The starting design was a helical minibinder of 84 residues, modelled against a flowering plant's histone-lysine N-methyltransferase, possibly a single domain of it.

Target sequence: MAEPSNGIFTVDISAGLEKIPISAISSISNEAPATFFYISHIQYLGKYQLDPPPGCDCVGPCSDSQKCACVMKNGGKIPFRKTGGLIEEKPLIYECGPSCKYPPTCRNRVGQHGISFRLQVFKTTSMGWGVRSLDFIPTGRFVCEYIGELLDNEDAQERDNDEYLFLIGNNYYDVSRWDNLQKTIPSLRNGPGEEEENFFAVDALKCGNLARFINHSCTPNLFTQNVLYDHDNKGMPHIMLFACEDIQPLEPLAYDYNYTIDGVHDSEGNIKKKRCLCGSVECSGWLY

Starting binder: MSAFTPPDGSKLSPEQLELLISLLLAQEDKVRNRFKNKNGEKITYEELKDILTSMTKEQLKELIKAVGRGDWKKAVEVLKKARQ

Predicted complex (target, then binder):
């Protein structure tokens, strides 16, 4: 049981794993968050062999005007502005990977560098713990990845407690989401496919990063963007959170969890219900 | 246990120990195949528990950092040194 000093439970919830310390504080209670093991990288099951893909051979900076193999995977344009902001959300984007010759300063290496803003876990009045930024975050900037255990569909279904189970977003495994992209971006042809062995989820219950504390909002300031850079399995993208608007210091971070009302069931098949407390005027009042 | 536990805690709680062992044992190729017991068999839960409870504070911090970053090569190196 942590005994806070001046409302601080810890000066760094990541225990040095993140480049920038992430404090956890509460001004309203002494209860600590539930126990979990902080990790900064996805825990792939040992049965998956996830080798780096072939990289680009760029000697100079990767750019739209060069025949960079990684830029071509994105349809011929680098998906990030020079400032690091994502230009346009897509079902999947590629960063340069570990096999690419151009160094870490490559413009096409953004989310792989991890958290670059000062983020803080804090106790909310009504939604348990939350995350906020101590820095201003410009629209489009990468904030954090949702980190946990990567589970295939079978393993995910066996988990009784799905409170931190992140199902990869709306229609990612539906071929129709990819139809328009097939015409212009050959690397995205057919997407991840519709076979269930291609369905994956990230579970942050036992182990995860600060993203497990980010709450839902019906009017969010973050959105999820699927990213690949270190392997070729489109079924297992990195789930990266980017700012969809300018975020002011101390503003709580939130994304849309994308639940379907009455579509969530407990282990006995009963409809689960949970109130949404985001406070937005567009809220239905229910998270699921 | 969680990262909310004070960082200078030298010993794992039973819950923290169980979580760390489960993370190590989930890594079939990267940990279990590389870190065998003296009979050449895959390391067991109890053998890992014994090793982890005998670690120095410095060794445990090093292992936790390696596991948290997914640096399984380093994690195995730490485990081998602790068993010596």

The binder lay across a patch of target loops. Its Leu20 and Leu23, in the first helix, and Ile64, in the third, gathered around target Phe37, while the backbone of its Val67 and Gly68 hydrogen-bonded to target Gln43 and Ser40, respectively. All structures and binding outcomes here came from computer prediction, with no laboratory measurement. Each candidate was compared with the incumbent, the best design up to that point.

## Candidate 1: G68Q

G68Q added a long polar side chain to the binder glycine that bonded with target Ser40. The candidate was a far poorer predicted binder, with no reliable pose. Such a close backbone approach probably left little room for glutamine.

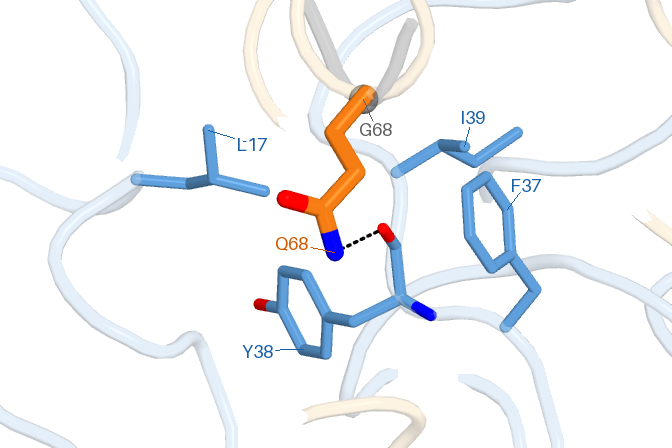
G68Q near target Leu17, Phe37, Tyr38 and Ile39, with the old side chain gray, the new one orange and target residues blue. The close-ups each come from a single predicted structure, whose polar contacts are dashed; only those that persist from model to model count as bonds in the text.

## Candidate 2: L20I and E28I

L20I altered a binder leucine resting on target Phe37, and E28I replaced a loop glutamate that grazed target Gly46. The pair was inferior by the score, and its placement was uncertain. Isoleucine's branching near the backbone may have disturbed the packing, but neither mutation was tested alone.

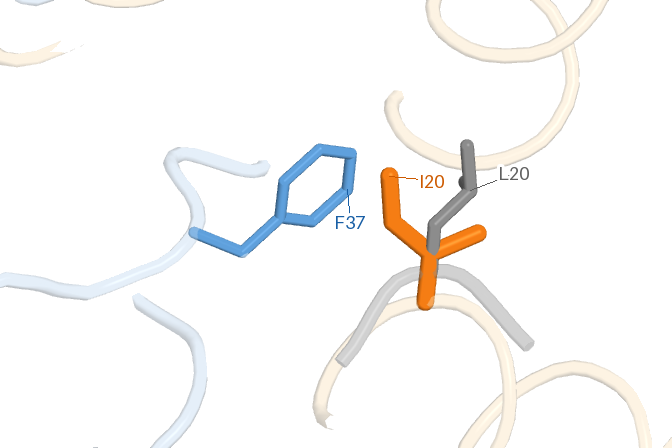
L20I beside target Phe37.

## Candidate 3: F4R and L23V

F4R put a charge in the binder's N-terminal loop, where phenylalanine had brushed target Ile13 and Phe36. L23V shortened a leucine touching target Phe37, Gln43 and Cys207. The modelled interface deteriorated and could not be placed dependably. Either mutation might have sacrificed hydrophobic contact.

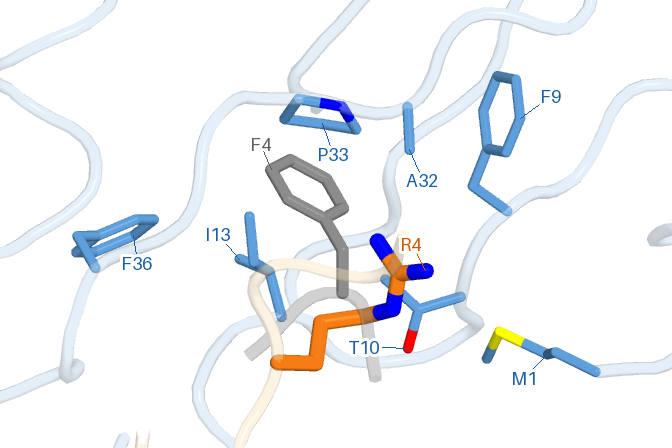
F4R with target residues including Ile13, Pro33 and Phe36.

## Candidate 4: G68S

G68S tried a small polar residue at the binder glycine facing target Ser40. It was computed to be strongly unfavorable, and no trustworthy pose emerged. Even serine apparently fitted this close approach badly.

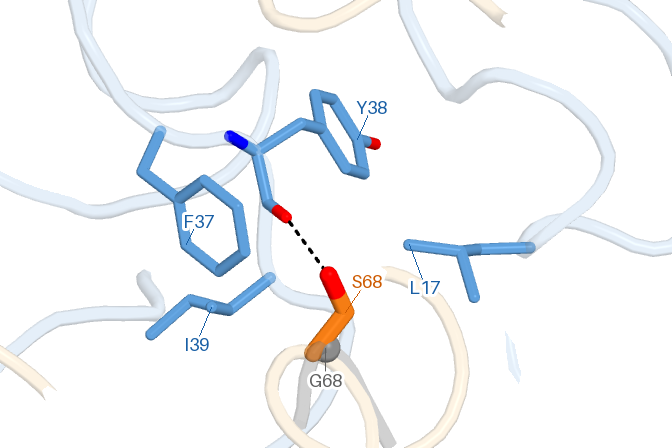
G68S near target Leu17, Phe37, Tyr38 and Ile39.

## Candidate 5: A3S and T5I

In the binder's N-terminal loop, A3S replaced an alanine lying against target Ile13, and T5I a threonine without a lasting contact. Predicted binding was essentially unchanged, so the incumbent stayed. Ser3 bonded to the backbone of target Pro33, and Ile5 reached target Phe37. These gains may have been offset by hydrogen bonds lost from binder Gly68 and Arg69.

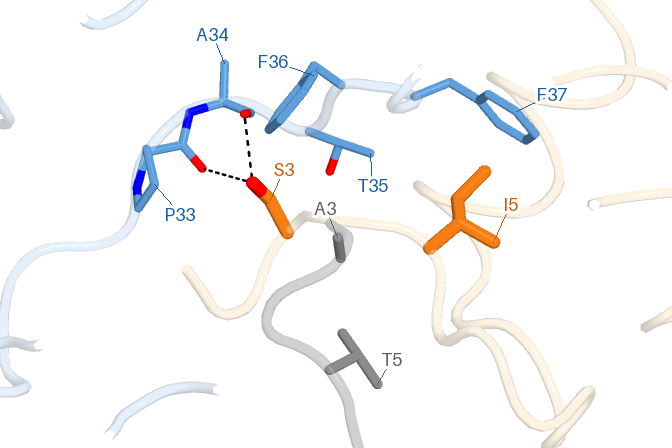
A3S and T5I near target Pro33 through Phe37, with the old binder laid onto the new pose.

## Candidate 6: P7F and S22Q

P7F, in the binder's N-terminal loop, and S22Q, in its first helix, changed residues that had no consistent target contact. The modelled interface improved, and both mutations entered the incumbent. Phe7 lay against target Thr35, Phe36 and Phe37, whereas Gln22 remained unengaged. Aromatic packing was a plausible explanation, although the pair could not be separated here and binder Phe4 also found new partners.

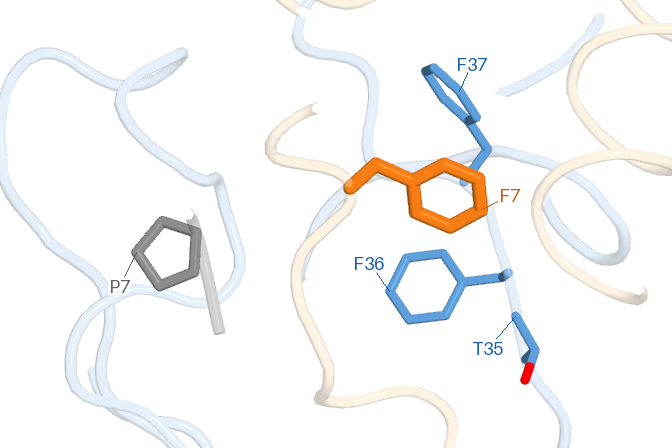
P7F beside target Thr35, Phe36 and Phe37, with the old binder laid onto the new pose.

## Candidate 7: A3K and G68L

A3K replaced the binder alanine now touching target Pro33, and G68L enlarged the glycine bonded to target Ser40. The candidate was far inferior by the score and lacked a credible pose. Crowding by leucine would agree with the earlier results at position 68, though lysine may have contributed.

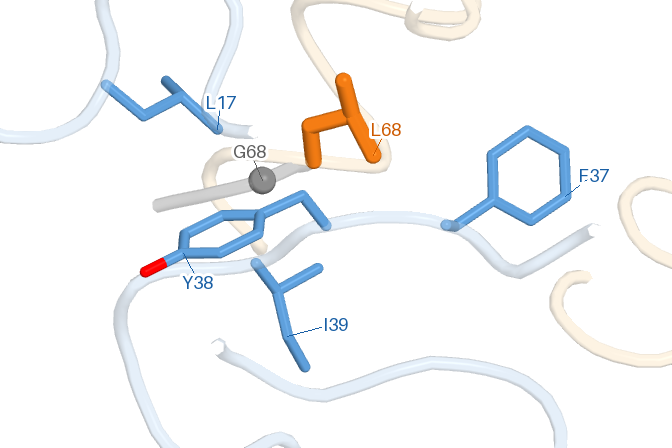
G68L near target Leu17, Phe37, Tyr38 and Ile39.

## Candidate 8: R69I

R69I exchanged an arginine in the binder's third helix, then resting on target Leu17, for a compact hydrophobic residue. This was a better predicted binder and became the incumbent. Ile69 leaned on target His41, suggesting that nonpolar contact with the histidine served better than a long, flexible, charged chain.

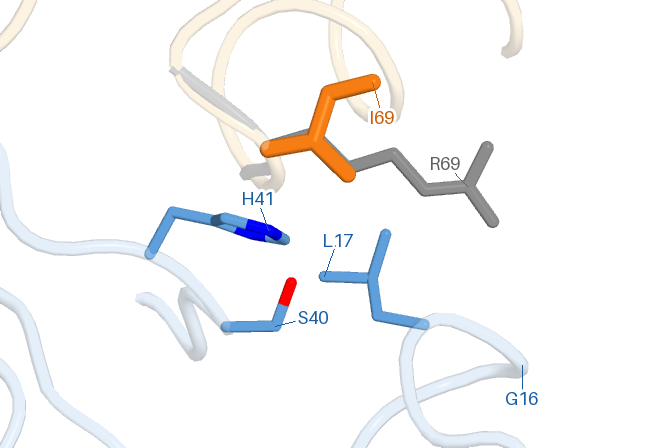
R69I among target Gly16, Leu17, Ser40 and His41.

## Candidate 9: G68N

G68N introduced an amide at the binder glycine bonded to target Ser40. It was computed to be unfavorable. Asn68 touched target Leu17 and hydrogen-bonded to Ser40, His41 and Gln43, but the backbone-to-backbone bond with Ser40 vanished, as did some binder N-terminal contacts. The added bonds apparently did not compensate for accommodating the side chain.

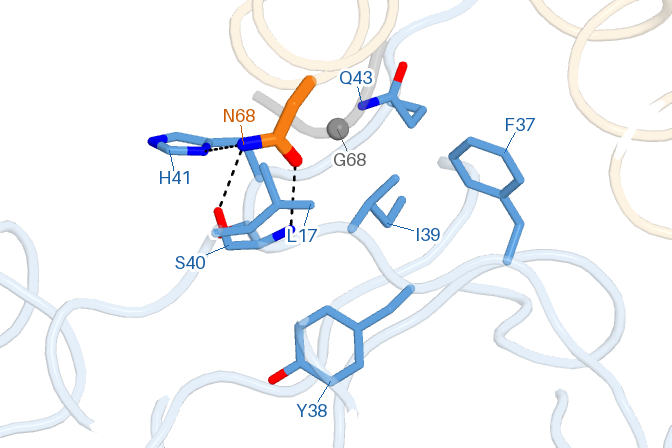
G68N with target residues including Leu17, Ser40, His41 and Gln43.

## Candidate 10: D29Y

D29Y placed an aromatic ring at a binder loop aspartate that lay against target Gly46. The modelled interface deteriorated. Tyr29 covered target Gly46 and Lys47, but binder Ile69 lost target His41, and binder Phe4 lost target Thr10. The larger residue may have shifted the binder.

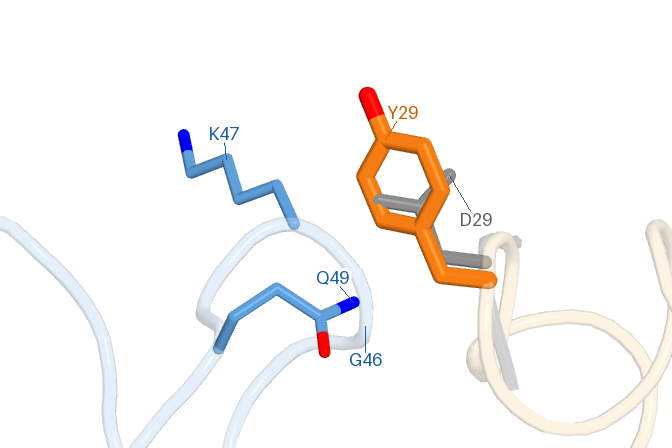
D29Y near target Gly46, Lys47 and Gln49.

## Candidate 11: D29G

D29G removed the same binder side chain from beside target Gly46. The result was a poorer predicted binder. Gly29 scarcely reached Gly46, and binder Ile69 again left target His41. Since both larger and smaller residues had this effect, aspartate perhaps helped seat the binder as a whole.

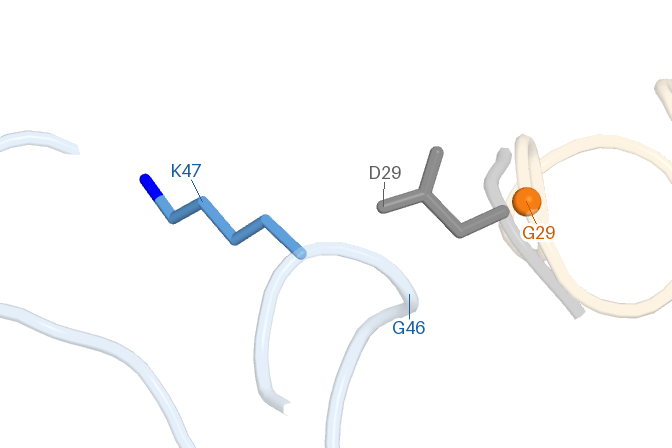
D29G near target Gly46 and Lys47.

## Candidate 12: L23K

L23K charged a position in the binder's first helix that contacted target Phe37 and Cys207. It was computed to be highly unfavorable. Lys23 kept Cys207, hydrogen-bonded to target Gln43 and formed a salt bridge with target Glu149, but abandoned Phe37. Binder Phe7 and Asp29 also lost contacts. The polar gains probably could not replace leucine's fit against the aromatic ring.

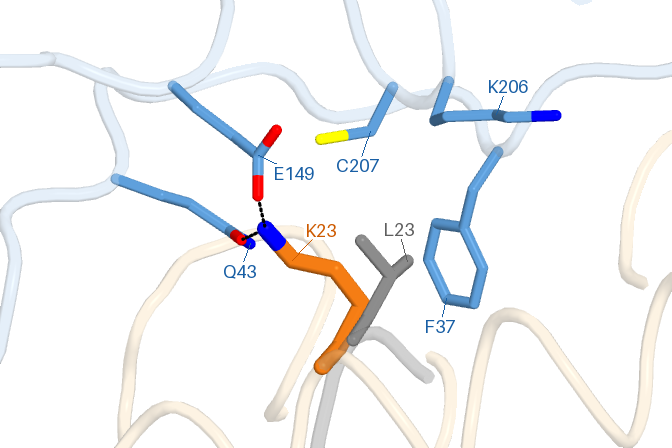
L23K among target Phe37, Gln43, Glu149, Lys206 and Cys207.

## Candidate 13: F4Y

F4Y added a hydroxyl to a binder ring that by now touched a scattered set of target residues, including Phe9, Ile13, Pro33, Val121 and Trp129. The candidate was superior by the score and replaced the incumbent. Tyr4 settled on target Ile13, Pro33, Thr35 and Phe36, bonding to the Ile13 backbone through its side chain and to the Pro33 backbone through its own. Binder Ser2 and Ala3 gained backbone bonds to target Thr35. The hydroxyl probably anchored the loop in a more definite position.

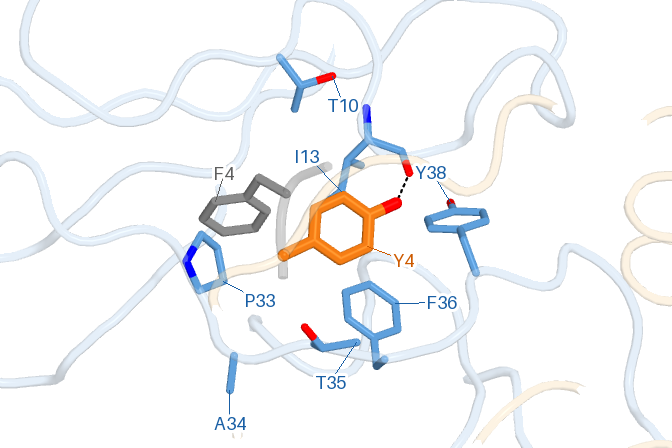
F4Y with target residues including Ile13, Pro33, Thr35 and Phe36.

## Candidate 14: D8M

D8M replaced a binder loop aspartate that only skimmed target Ala15. The modelled interface deteriorated sharply. Met8 made fuller contact with Ala15, but binder Ser2 and Ala3 lost their bonds to target Thr35. Aspartate may have supported the loop conformation those bonds required.

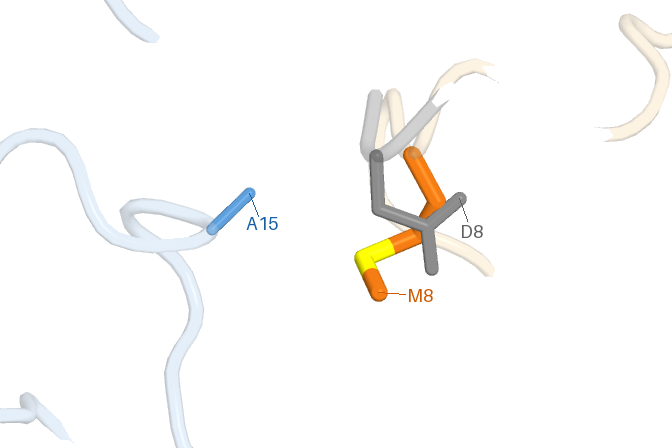
D8M beside target Ala15.

## Candidate 15: F7P

F7P restored the binder's original proline in place of the ring touching target Phe36 and Phe37. The candidate was much inferior by the score. Pro7 retained only Phe37, while the bonds from binder Ser2 to target Thr35 and from binder Tyr4 to target Ile13 disappeared. With Gln22 still present, this reversal isolated the value of Phe7, which likely steadied the surrounding loop.

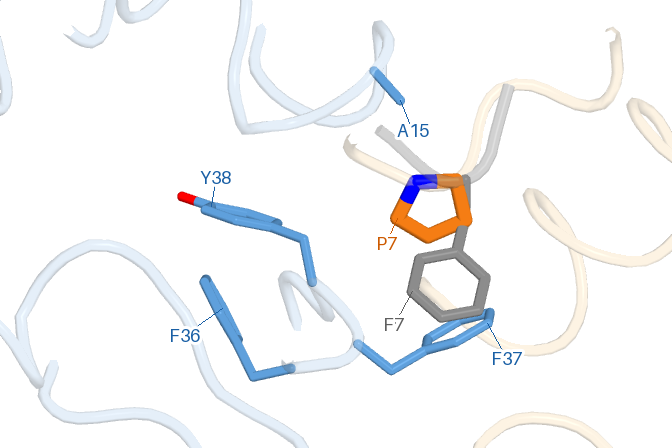
F7P near target Ala15, Phe36, Phe37 and Tyr38.

## Candidate 16: L20F and G68A

L20F enlarged the binder leucine on target Phe37, and G68A added a methyl group to the glycine bonded to target Ser40. The pair was computed to be roughly neutral and was not adopted. Phe20 still met Phe37, and Ala68 kept the Ser40 backbone bond while touching target Leu17, Phe37 and Ile39. Binder Ser2 and Ala3, however, lost bonds to target Thr35. A small nonpolar group evidently could fit at position 68, at least alongside Phe20.

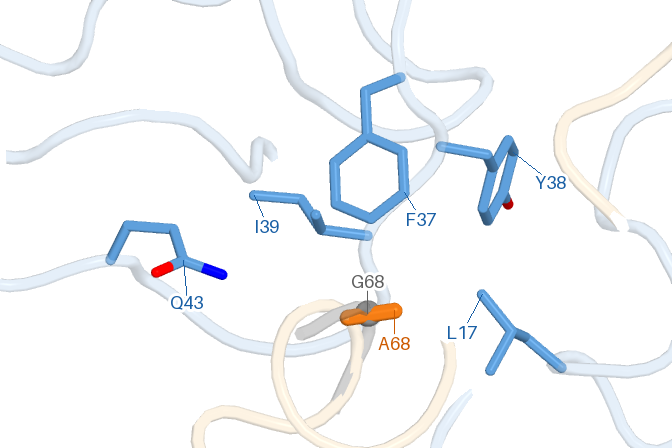
G68A near target Leu17, Phe37, Tyr38, Ile39 and Gln43.

## The resulting design

Candidate 13 was the best overall, carrying F4Y, P7F, S22Q and R69I. It was a far better predicted binder than the starting design, with a confidently modelled interface.

Final binder: MSAYTPFDGSKLSPEQLELLIQLLLAQEDKVRNRFKNKNGEKITYEELKDILTSMTKEQLKELIKAVGIGDWKKAVEVLKKARQ

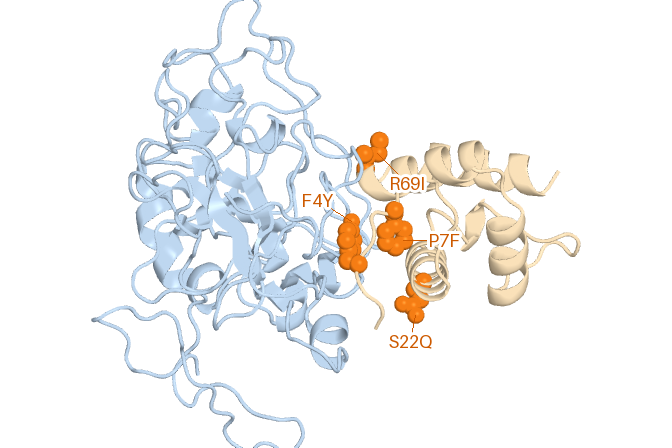
The final complex, with the target pale blue, the binder pale orange and side chains differing from the start as orange spheres.

The predictions favored a hydrophobic enclosure for target Phe37, supplied by binder Phe7, Leu20, Leu23, Ile64 and Val67, with Leu19 and Trp72 covering neighboring surface. They also favored an N-terminal loop bonded along target Pro33 to Thr35, with tyrosine at binder position 4 reaching the target's Ile13 backbone and phenylalanine at 7 against its Phe36. Isoleucine was preferred to arginine at binder position 69, although its contact with target His41 was not a steady feature of the final model.

At binder position 68, the models favored glycine and its backbone bond to target Ser40; alanine was tolerated in one pairing, while every candidate with a larger residue fared worse. They argued for keeping binder Asp8 and Asp29, and against lysine at 23 or proline at 7. Above all, the predictions disfavored new local contacts that came at the expense of the Phe37 packing or the existing backbone hydrogen bonds.